Designing a minibinder for phosphatidylethanolamine-binding protein

The target is phosphatidylethanolamine-binding protein, with the sequence: MAFTLTSEAFKNNGNIPVKYTCQGEDRSPPLTWSNVPDGTQSFVLIVDDPDAQSGNWVHWVLFNISQSIHGLDENTTLPSGATSGLNSWDKTGYGGPCPPSGTHRYQFKLYALDTTLSLGSEARKTDIMNAMQNHILAETKLVGLYSKT

The starting minibinder is: LSEREREFIRNLTEEQRKLLEEILMLMRLVAAGDERARKELQEKMQEFFEIWSAFFGEDYDPEQFMKFLRALQA

Predicted complex (target, then binder):
Amino acid sequence: MAFTLTSEAFKNNGNIPVKYTCQGEDRSPPLTWSNVPDGTQSFVLIVDDPDAQSGNWVHWVLFNISQSIHGLDENTTLPSGATSGLNSWDKTGYGGPCPPSGTHRYQFKLYALDTTLSLGSEARKTDIMNAMQNHILAETKLVGLYSKT
Amino acid sequence: LSEREREFIRNLTEEQRKLLEEILMLMRLVAAGDERARKELQEKMQEFFEIWSAFFGEDYDPEQFMKFLRALQA
Repeated sequence: MAFTLTSEAFKNNGNIPVKYTCQGEDRSPPLTWSNVPDGTQSFVLIVDDPDAQSGNWVHWVLFNISQSIHGLDENTTLPSGATSGLNSWDKTGYGGPCPPSGTHRYQFKLYALDTTLSLGSEARKTDIMNAMQNHILAETKLVGLYSKT
Repeated sequence: LSEREREFIRNLTEEQRKLLEEILMLMRLVAAGDERARKELQEKMQEFFEIWSAFFGEDYDPEQFMKFLRALQA
């Protein structure tokens, strides 16, 4: 069984409900994951938009999620032990889909790590990716679609 | 600001300049705790990022864009 990330709010490659976007309440969606690898010490969640100009707009950086946590409720607060890094708006926390035009893919990428990361709330996606090198036990991806209109 | 950044500002259309001015105002409101301004700022930043990125190219990313905006607030 593979390490798997799902949401009750949308299916992989399905549409993200407006509630979780800039045109709605801008809440983080509910997430659930399963089949966690043996040896997992923490999780990292990175949400980004590869269809944004210049290749990547980061919507959420959440790391050091405890190995005992296997999901996040809708509009989650910071999970115990976890740290929220900076998204591309220079804010901690979730910022919802807000594509200026067209339908964009929003990648919810979850990593199971064999360590925790010695980084603070100023960390960005690139800092997290560099620190995760050689510590990733598994990764999984959930993709949601959104377009304004 | 670099010379290329000054050139970018000089080449903005009137509509693009107004969008930039709105973003700078919204950034100040958000810094002061105005939560309603946050959603509008998020939308306008992504819109302006397309304009900025078209001028500066693929070698520039959201972090460089944010540095540009913060420099204009100073």

All structures and binding outcomes here are computational estimates, and none has been measured.

The first variant has glutamate in place of Ala31 and isoleucine in place of Met45, and it is predicted to bind better than the starting design. The start has no reliable placement on the target, so there are no old contacts to compare. Now Ile45, on the binder's third helix, rests against the target's Trp57 and Trp89, while Glu31, on the second helix, makes no lasting contact. A branched hydrocarbon suits the broad faces of tryptophan rings, making Ile45 the likelier contributor, although the mutations are not tested separately. Both enter the running best.

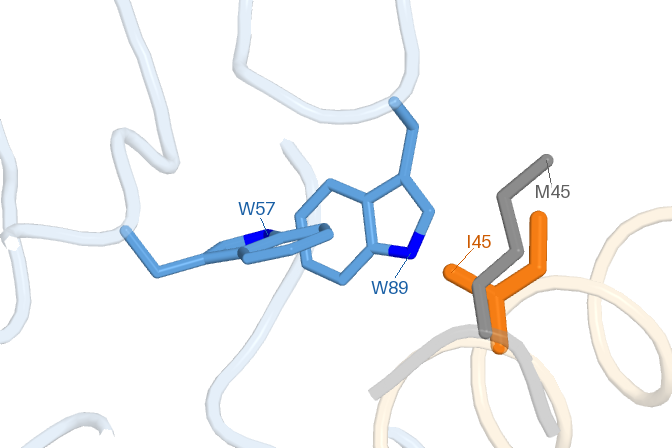
Isoleucine in place of Met45 near the target's Trp57 and Trp89, with the old side chain gray, the new one orange and target residues blue. Here and below, any dashes link polar atoms that lie close in one sampled model; a bond that most other predictions lack is treated as absent in the text.

With valine in place of Tyr60, the modelled interface improves. This position lies in the loop between the binder's third and fourth helices. Tyrosine uses its backbone to hydrogen bond with the target's Ser54, whereas valine nestles against that serine. A compact side chain may fit more easily where binder and target loops meet. Val60 is carried forward.

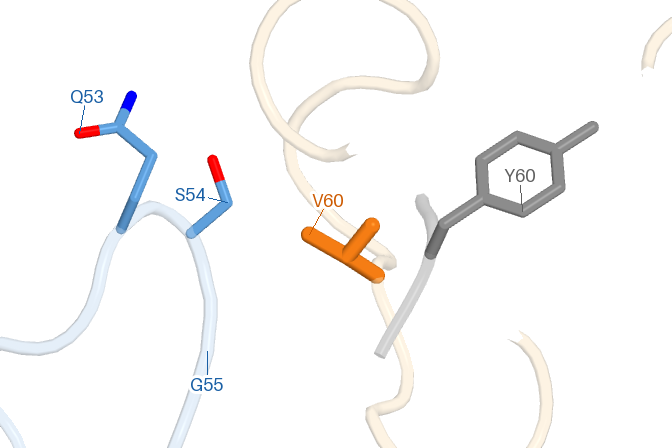
Valine in place of Tyr60, beside the target's Gln53, Ser54 and Gly55.

Next come glutamate in place of Lys39, glutamine in place of Glu43, lysine in place of Phe49 and aspartate in place of Val60, and the variant ranks far lower. In the running best, three of these sit along the third helix: Lys39 hydrogen bonds to the backbone of the target's Gly24, Glu43 forms a salt bridge with the target's Lys148, and Phe49 lies against the target's Trp57. Val60 meets the target's Ser54 from the loop. Every mutation alters charge, and the binder no longer has a dependable position on the target. The loss cannot be assigned to any one of them, and all are dropped.

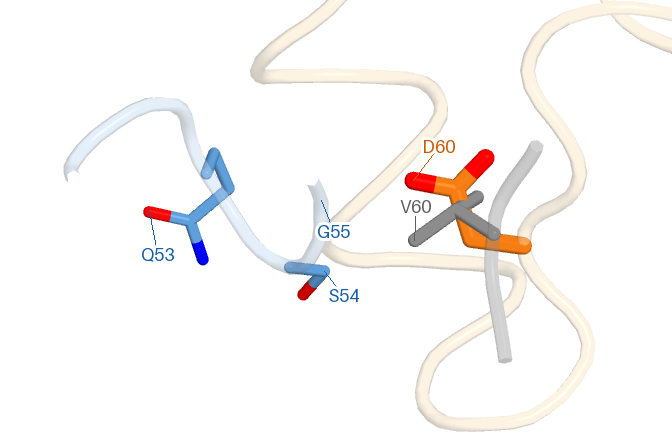
Aspartate in place of Val60, laid onto the earlier design's pose near the target's Gln53, Ser54 and Gly55.

Methionine in place of Phe49, on its own, is predicted to make binding much weaker. The phenylalanine ring leans on the target's Trp57, and with methionine no convincing complex emerges. Since both side chains are hydrophobic, the inference is that this spot needs the flat, rigid surface of an aromatic ring. Phe49 stays.

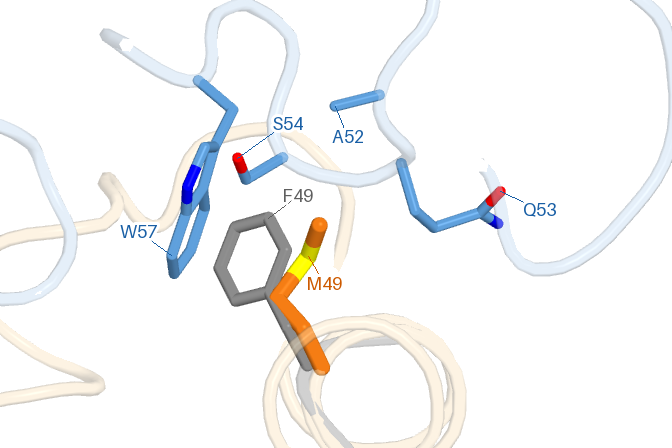
Methionine in place of Phe49, with the target's Ala52, Gln53, Ser54 and Trp57.

Putting lysine in place of Glu50 makes the modelled interface deteriorate sharply. Glu50, on the third helix, lies against the target's Gln53 and Pro100, while the lysine variant cannot be placed with confidence. Reversing the charge may upset the local electrostatics, but the glutamate has no salt bridge to the target, so its contacts do not explain the size of the loss. The mutation is set aside.

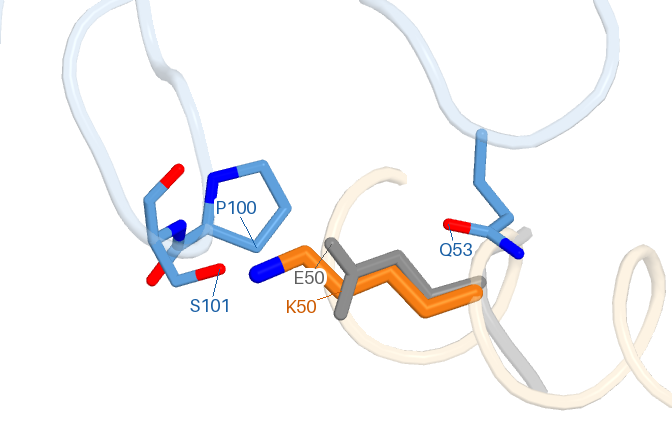
Lysine in place of Glu50, overlaid on the earlier design's pose by the target's Gln53, Pro100 and Ser101.

A variant with methionine in place of Lys39 and glycine in place of Glu43 ranks higher. Position 39 trades its hydrogen bond to the target's Gly24 backbone for contact with the target's Asp26. Position 43 gives up the salt bridge to the target's Lys148 and now only grazes the target's Cys98, against which the glutamate rested. Meanwhile, binder Arg38 gains a salt bridge with Asp26, and binder Gln42 reaches the target's Gly95 and hydrogen bonds to its Gly96 backbone. Removing a side chain may let this stretch of helix settle closer, a reminder that a mutation can act through its neighbours. The pair is kept, with their separate effects unknown.

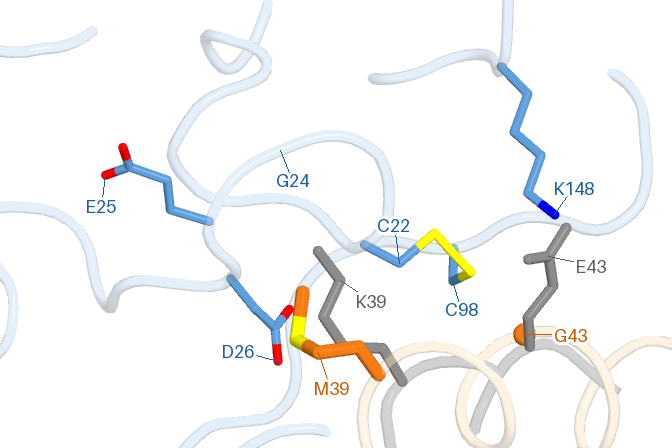
Methionine in place of Lys39 and glycine in place of Glu43, among the target's Gly24, Asp26, Cys98 and Lys148.

With arginine in place of Gly43 and glutamine in place of Glu63, the binder is predicted to bind worse. Arg43 touches the target's Cys22 and Cys98 more fully than glycine does, but binder Gln42 loses its hold on the target's Gly95 and Gly96. On the fourth helix, neutral Gln63 still lies against the target's Arg124 but lacks the salt bridge that glutamate makes. Crowding at 43, the missing charge at 63, or both could be responsible. The running best is unchanged.

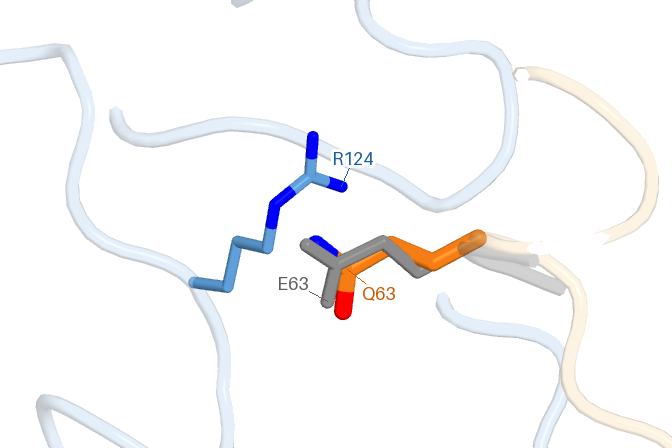
Glutamine in place of Glu63, next to the target's Arg124.

Methionine in place of Gln42 is predicted to tighten binding. From the third helix, glutamine hydrogen bonds to the target's Asp26 and Gly96 backbone and touches its Trp89 and Gly95. Methionine gives up those hydrogen bonds but fits against all of these residues and the target's Cys22, while the bond from the binder backbone to Trp89 survives. A flexible nonpolar chain probably fills this space without the cost of stripping water from an amide. Met42 joins the running best.

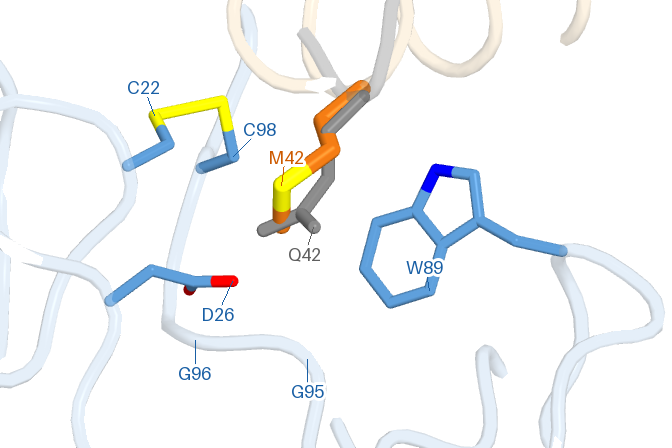
Methionine in place of Gln42, with the target's Cys22, Asp26, Trp89, Gly95 and Gly96.

Tyrosine in place of Met42, together with threonine in place of Ser53, ranks far lower. Tyr42 keeps its contacts with the target's Trp89 and meets its Lys91, but leaves Cys22, Asp26, Gly95 and Gly96, suggesting that the stiff ring cannot follow methionine's path. Farther along the third helix, Thr53 touches the target's Gln53 just as serine does. Binder Gln46 also shifts from the target's Pro100 to its Cys98. The visible change is greater at 42, but threonine may contribute too, and neither mutation is retained.

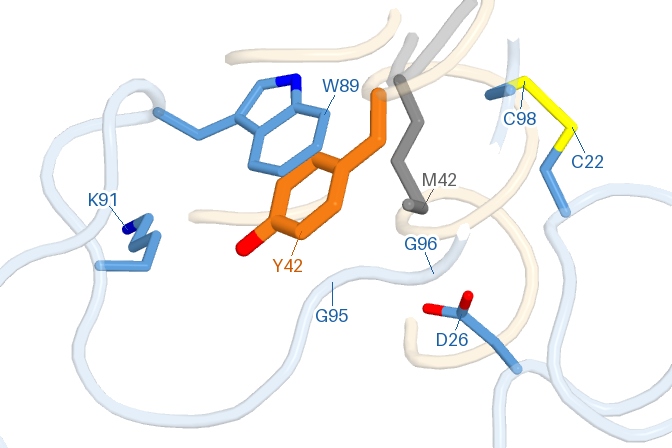
Tyrosine in place of Met42, near the target's Cys22, Asp26, Trp89, Lys91, Gly95 and Gly96.

Valine in place of Ile51 leaves predicted binding about the same. Neither residue at this third-helix position makes a persistent contact with the target, which fits the indifference to a small trim. A hydrogen bond appears between the backbone of binder Val60 and the target's Ser54, without evident benefit. Ile51 remains.

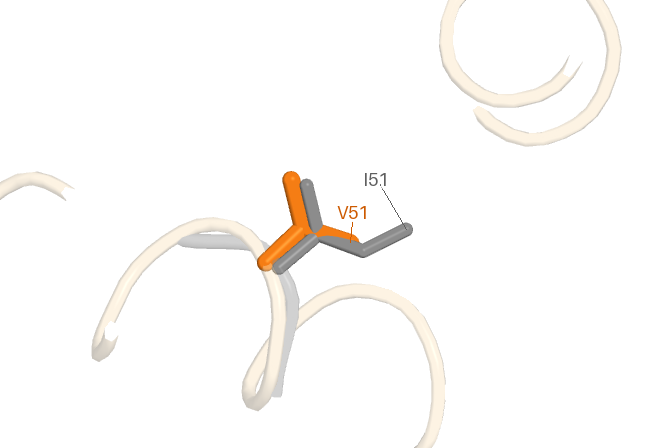
Valine in place of Ile51, with no target residue close enough to be drawn.

Another variant combines tyrosine in place of Arg38, leucine in place of Phe49, glutamine in place of Glu50 and glutamate in place of Ser53, and it is predicted to bind far worse. The original residues, all on the third helix, supply the salt bridge to the target's Asp26 and contacts with its Gln53, Trp57 and Pro100. Their replacements yield no trustworthy arrangement of the complex. Losing the ring at 49 echoes the methionine result there, though any of the mutations could share the blame. All are discarded.

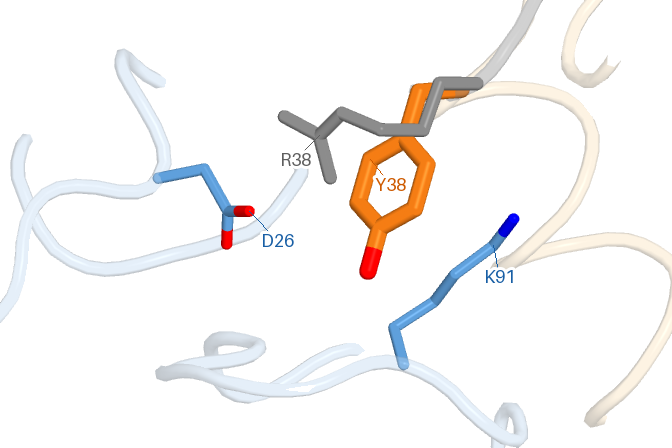
Tyrosine in place of Arg38, laid onto the earlier design's pose beside the target's Asp26 and Lys91.

With leucine in place of Ile9, lysine in place of Met39, arginine in place of Gln46 and tyrosine in place of Phe49, the modelled interface improves. Leu9, on the first helix, has no stable target contact, as is true of isoleucine. Lys39 recovers the hydrogen bond to the target's Gly24 backbone, replacing methionine's contacts with Cys22 and Asp26, and binder Met42 loses touch with the target's Gly96.

Arg46, in the middle of the third helix, preserves glutamine's contacts with the target's Trp57, Trp89 and Pro100 and adds a salt bridge to the target's Asp49. Binder Tyr49 keeps a ring on Trp57, leaves the target's Gln53 and hydrogen bonds to the backbone of its Ser54. Each thus adds a polar interaction while staying against tryptophan, a plausible but unisolated source of the gain. All four mutations are carried forward.

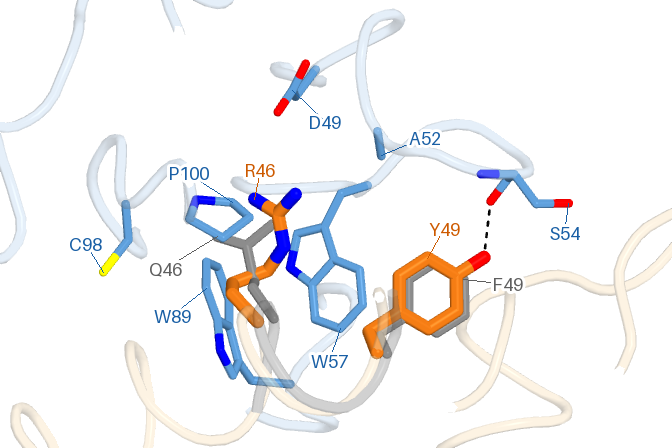
Arginine in place of Gln46 and tyrosine in place of Phe49, with the target's Asp49, Ser54, Trp57, Trp89 and Pro100.

Asparagine in place of Lys39, glycine in place of Met42, glutamate in place of Tyr49 and aspartate in place of Met66 give a variant predicted to bind far more weakly. It has no well-defined position on the target. In the running best, Lys39 bonds to the target's Gly24, Met42 and Tyr49 cover the target's Trp89 and Trp57 respectively, and Met66 reaches from the fourth helix to the target's Trp89 and Asp90. Together the mutations probably strip nonpolar cover from the tryptophans and bring like charges together at Asp90. None is kept.

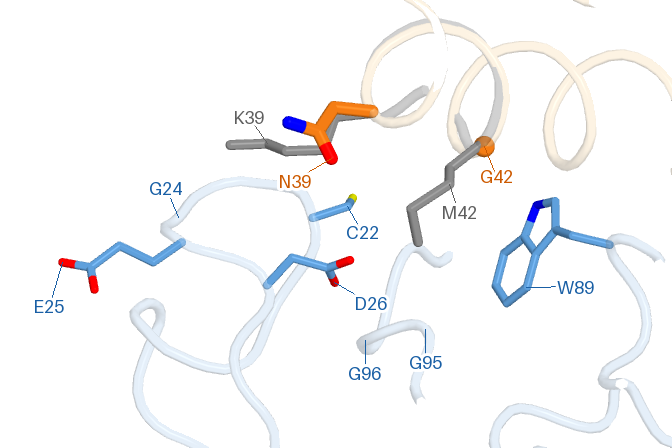
Glycine in place of Met42 and asparagine in place of Lys39, overlaid on the earlier design's pose near the target's Gly24, Asp26, Trp89 and Gly95.

Lysine in place of Arg46 ranks far lower. Like arginine, it forms a salt bridge with the target's Asp49 and lies against its Trp57, Trp89 and Pro100, and binder Tyr49 even gains contact with the target's Ser54. The contacts therefore do not explain the drop. Perhaps arginine's flat guanidinium group fits among the rings and engages the carboxylate better than lysine's small amine. Arg46 stays.

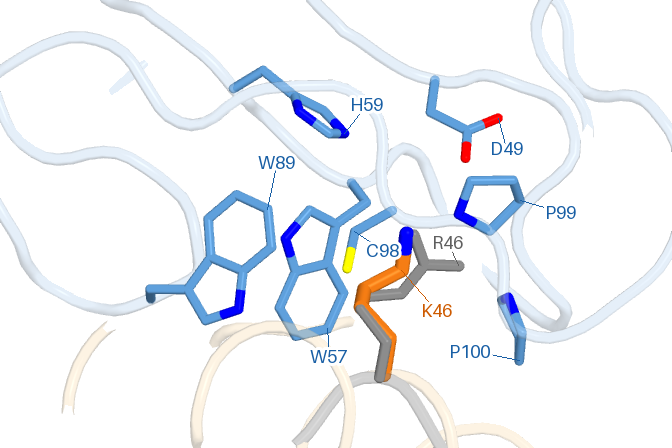
Lysine in place of Arg46, among the target's Asp49, Trp57, His59, Trp89 and Pro100.

With glutamine in place of Ser53, the modelled interface deteriorates greatly. Both side chains touch the target's Gln53, and the new one adds a hydrogen bond to the target's Ser54, so again the contacts offer no clear cause. The space beside this target loop may suit only a very small residue, which would be consistent with the threonine and glutamate variants, although those carry other mutations. Ser53 is retained.

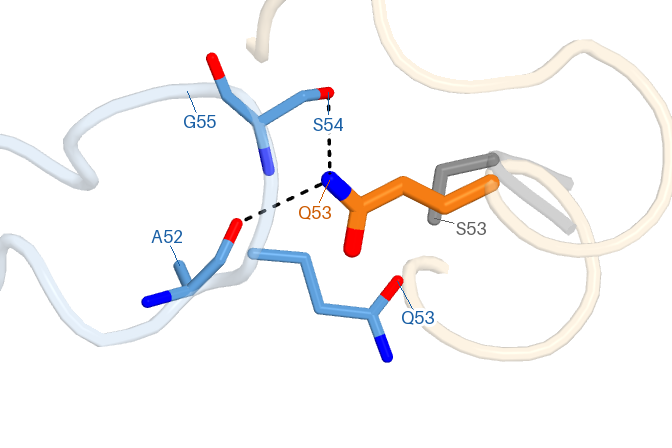
Glutamine in place of binder Ser53, beside the target's Ala52, Gln53, Ser54 and Gly55.

A variant with aspartate in place of Arg46 is predicted to bind much worse. Where arginine pairs with the target's Asp49 and spans its Trp57, Trp89 and Pro100, aspartate leaves the binder without a credible placement. It is probably too short to cover those rings, and its negative charge would be expected to repel Asp49. The running best stands.

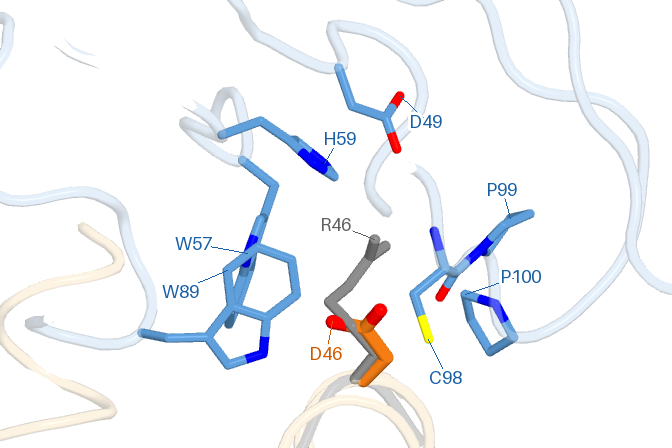
Aspartate in place of Arg46, laid onto the earlier design's pose with the target's Asp49, Trp57, Trp89 and Pro100.

The best design overall is the variant that introduces Arg46 and Tyr49. It differs from the start by Leu9, Glu31, Met42, Gly43, Ile45, Arg46, Tyr49 and Val60, has a confidently modelled interface and is predicted to bind far better.

Its sequence is: LSEREREFLRNLTEEQRKLLEEILMLMRLVEAGDERARKELMGKIREFYEIWSAFFGEDVDPEQFMKFLRALQA

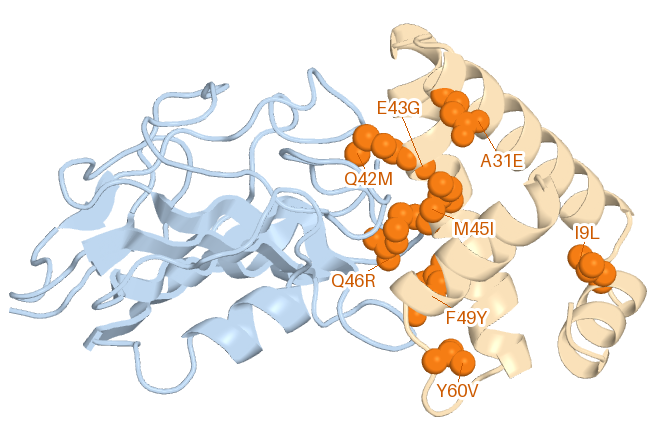
The whole final complex, with the target pale blue, the binder pale orange and side chains that differ from the start as orange spheres.

The predictions favor a binder that covers the target's Trp57 and Trp89, chiefly from its third helix. That means flexible, nonpolar methionine at 42, a hydrophobic residue such as isoleucine at 45, arginine at 46 to reach the target's Asp49, and an aromatic ring at 49. Binder Pro62, Phe65 and Met66 extend this cover from the fourth helix, though none is tested alone. Around that core, binder Arg38, Glu63 and Arg70 pair with the target's Asp26, Arg124 and Asp90 respectively, and binder Lys39 bonds to the target's backbone. The predictions also favor glutamate at 50 and compact residues beside the target's loops: serine at 53, valine at 60 and, less certainly, glycine at 43.

They disfavor removing the ring at 49, reversing the charge at 46 or 50, enlarging the side chain at 53 and possibly placing a rigid ring at 42. Even lysine for arginine at 46 is costly in the models, so matching a charge or adding a hydrogen bond appears to help only when the side chain's shape also suits the site.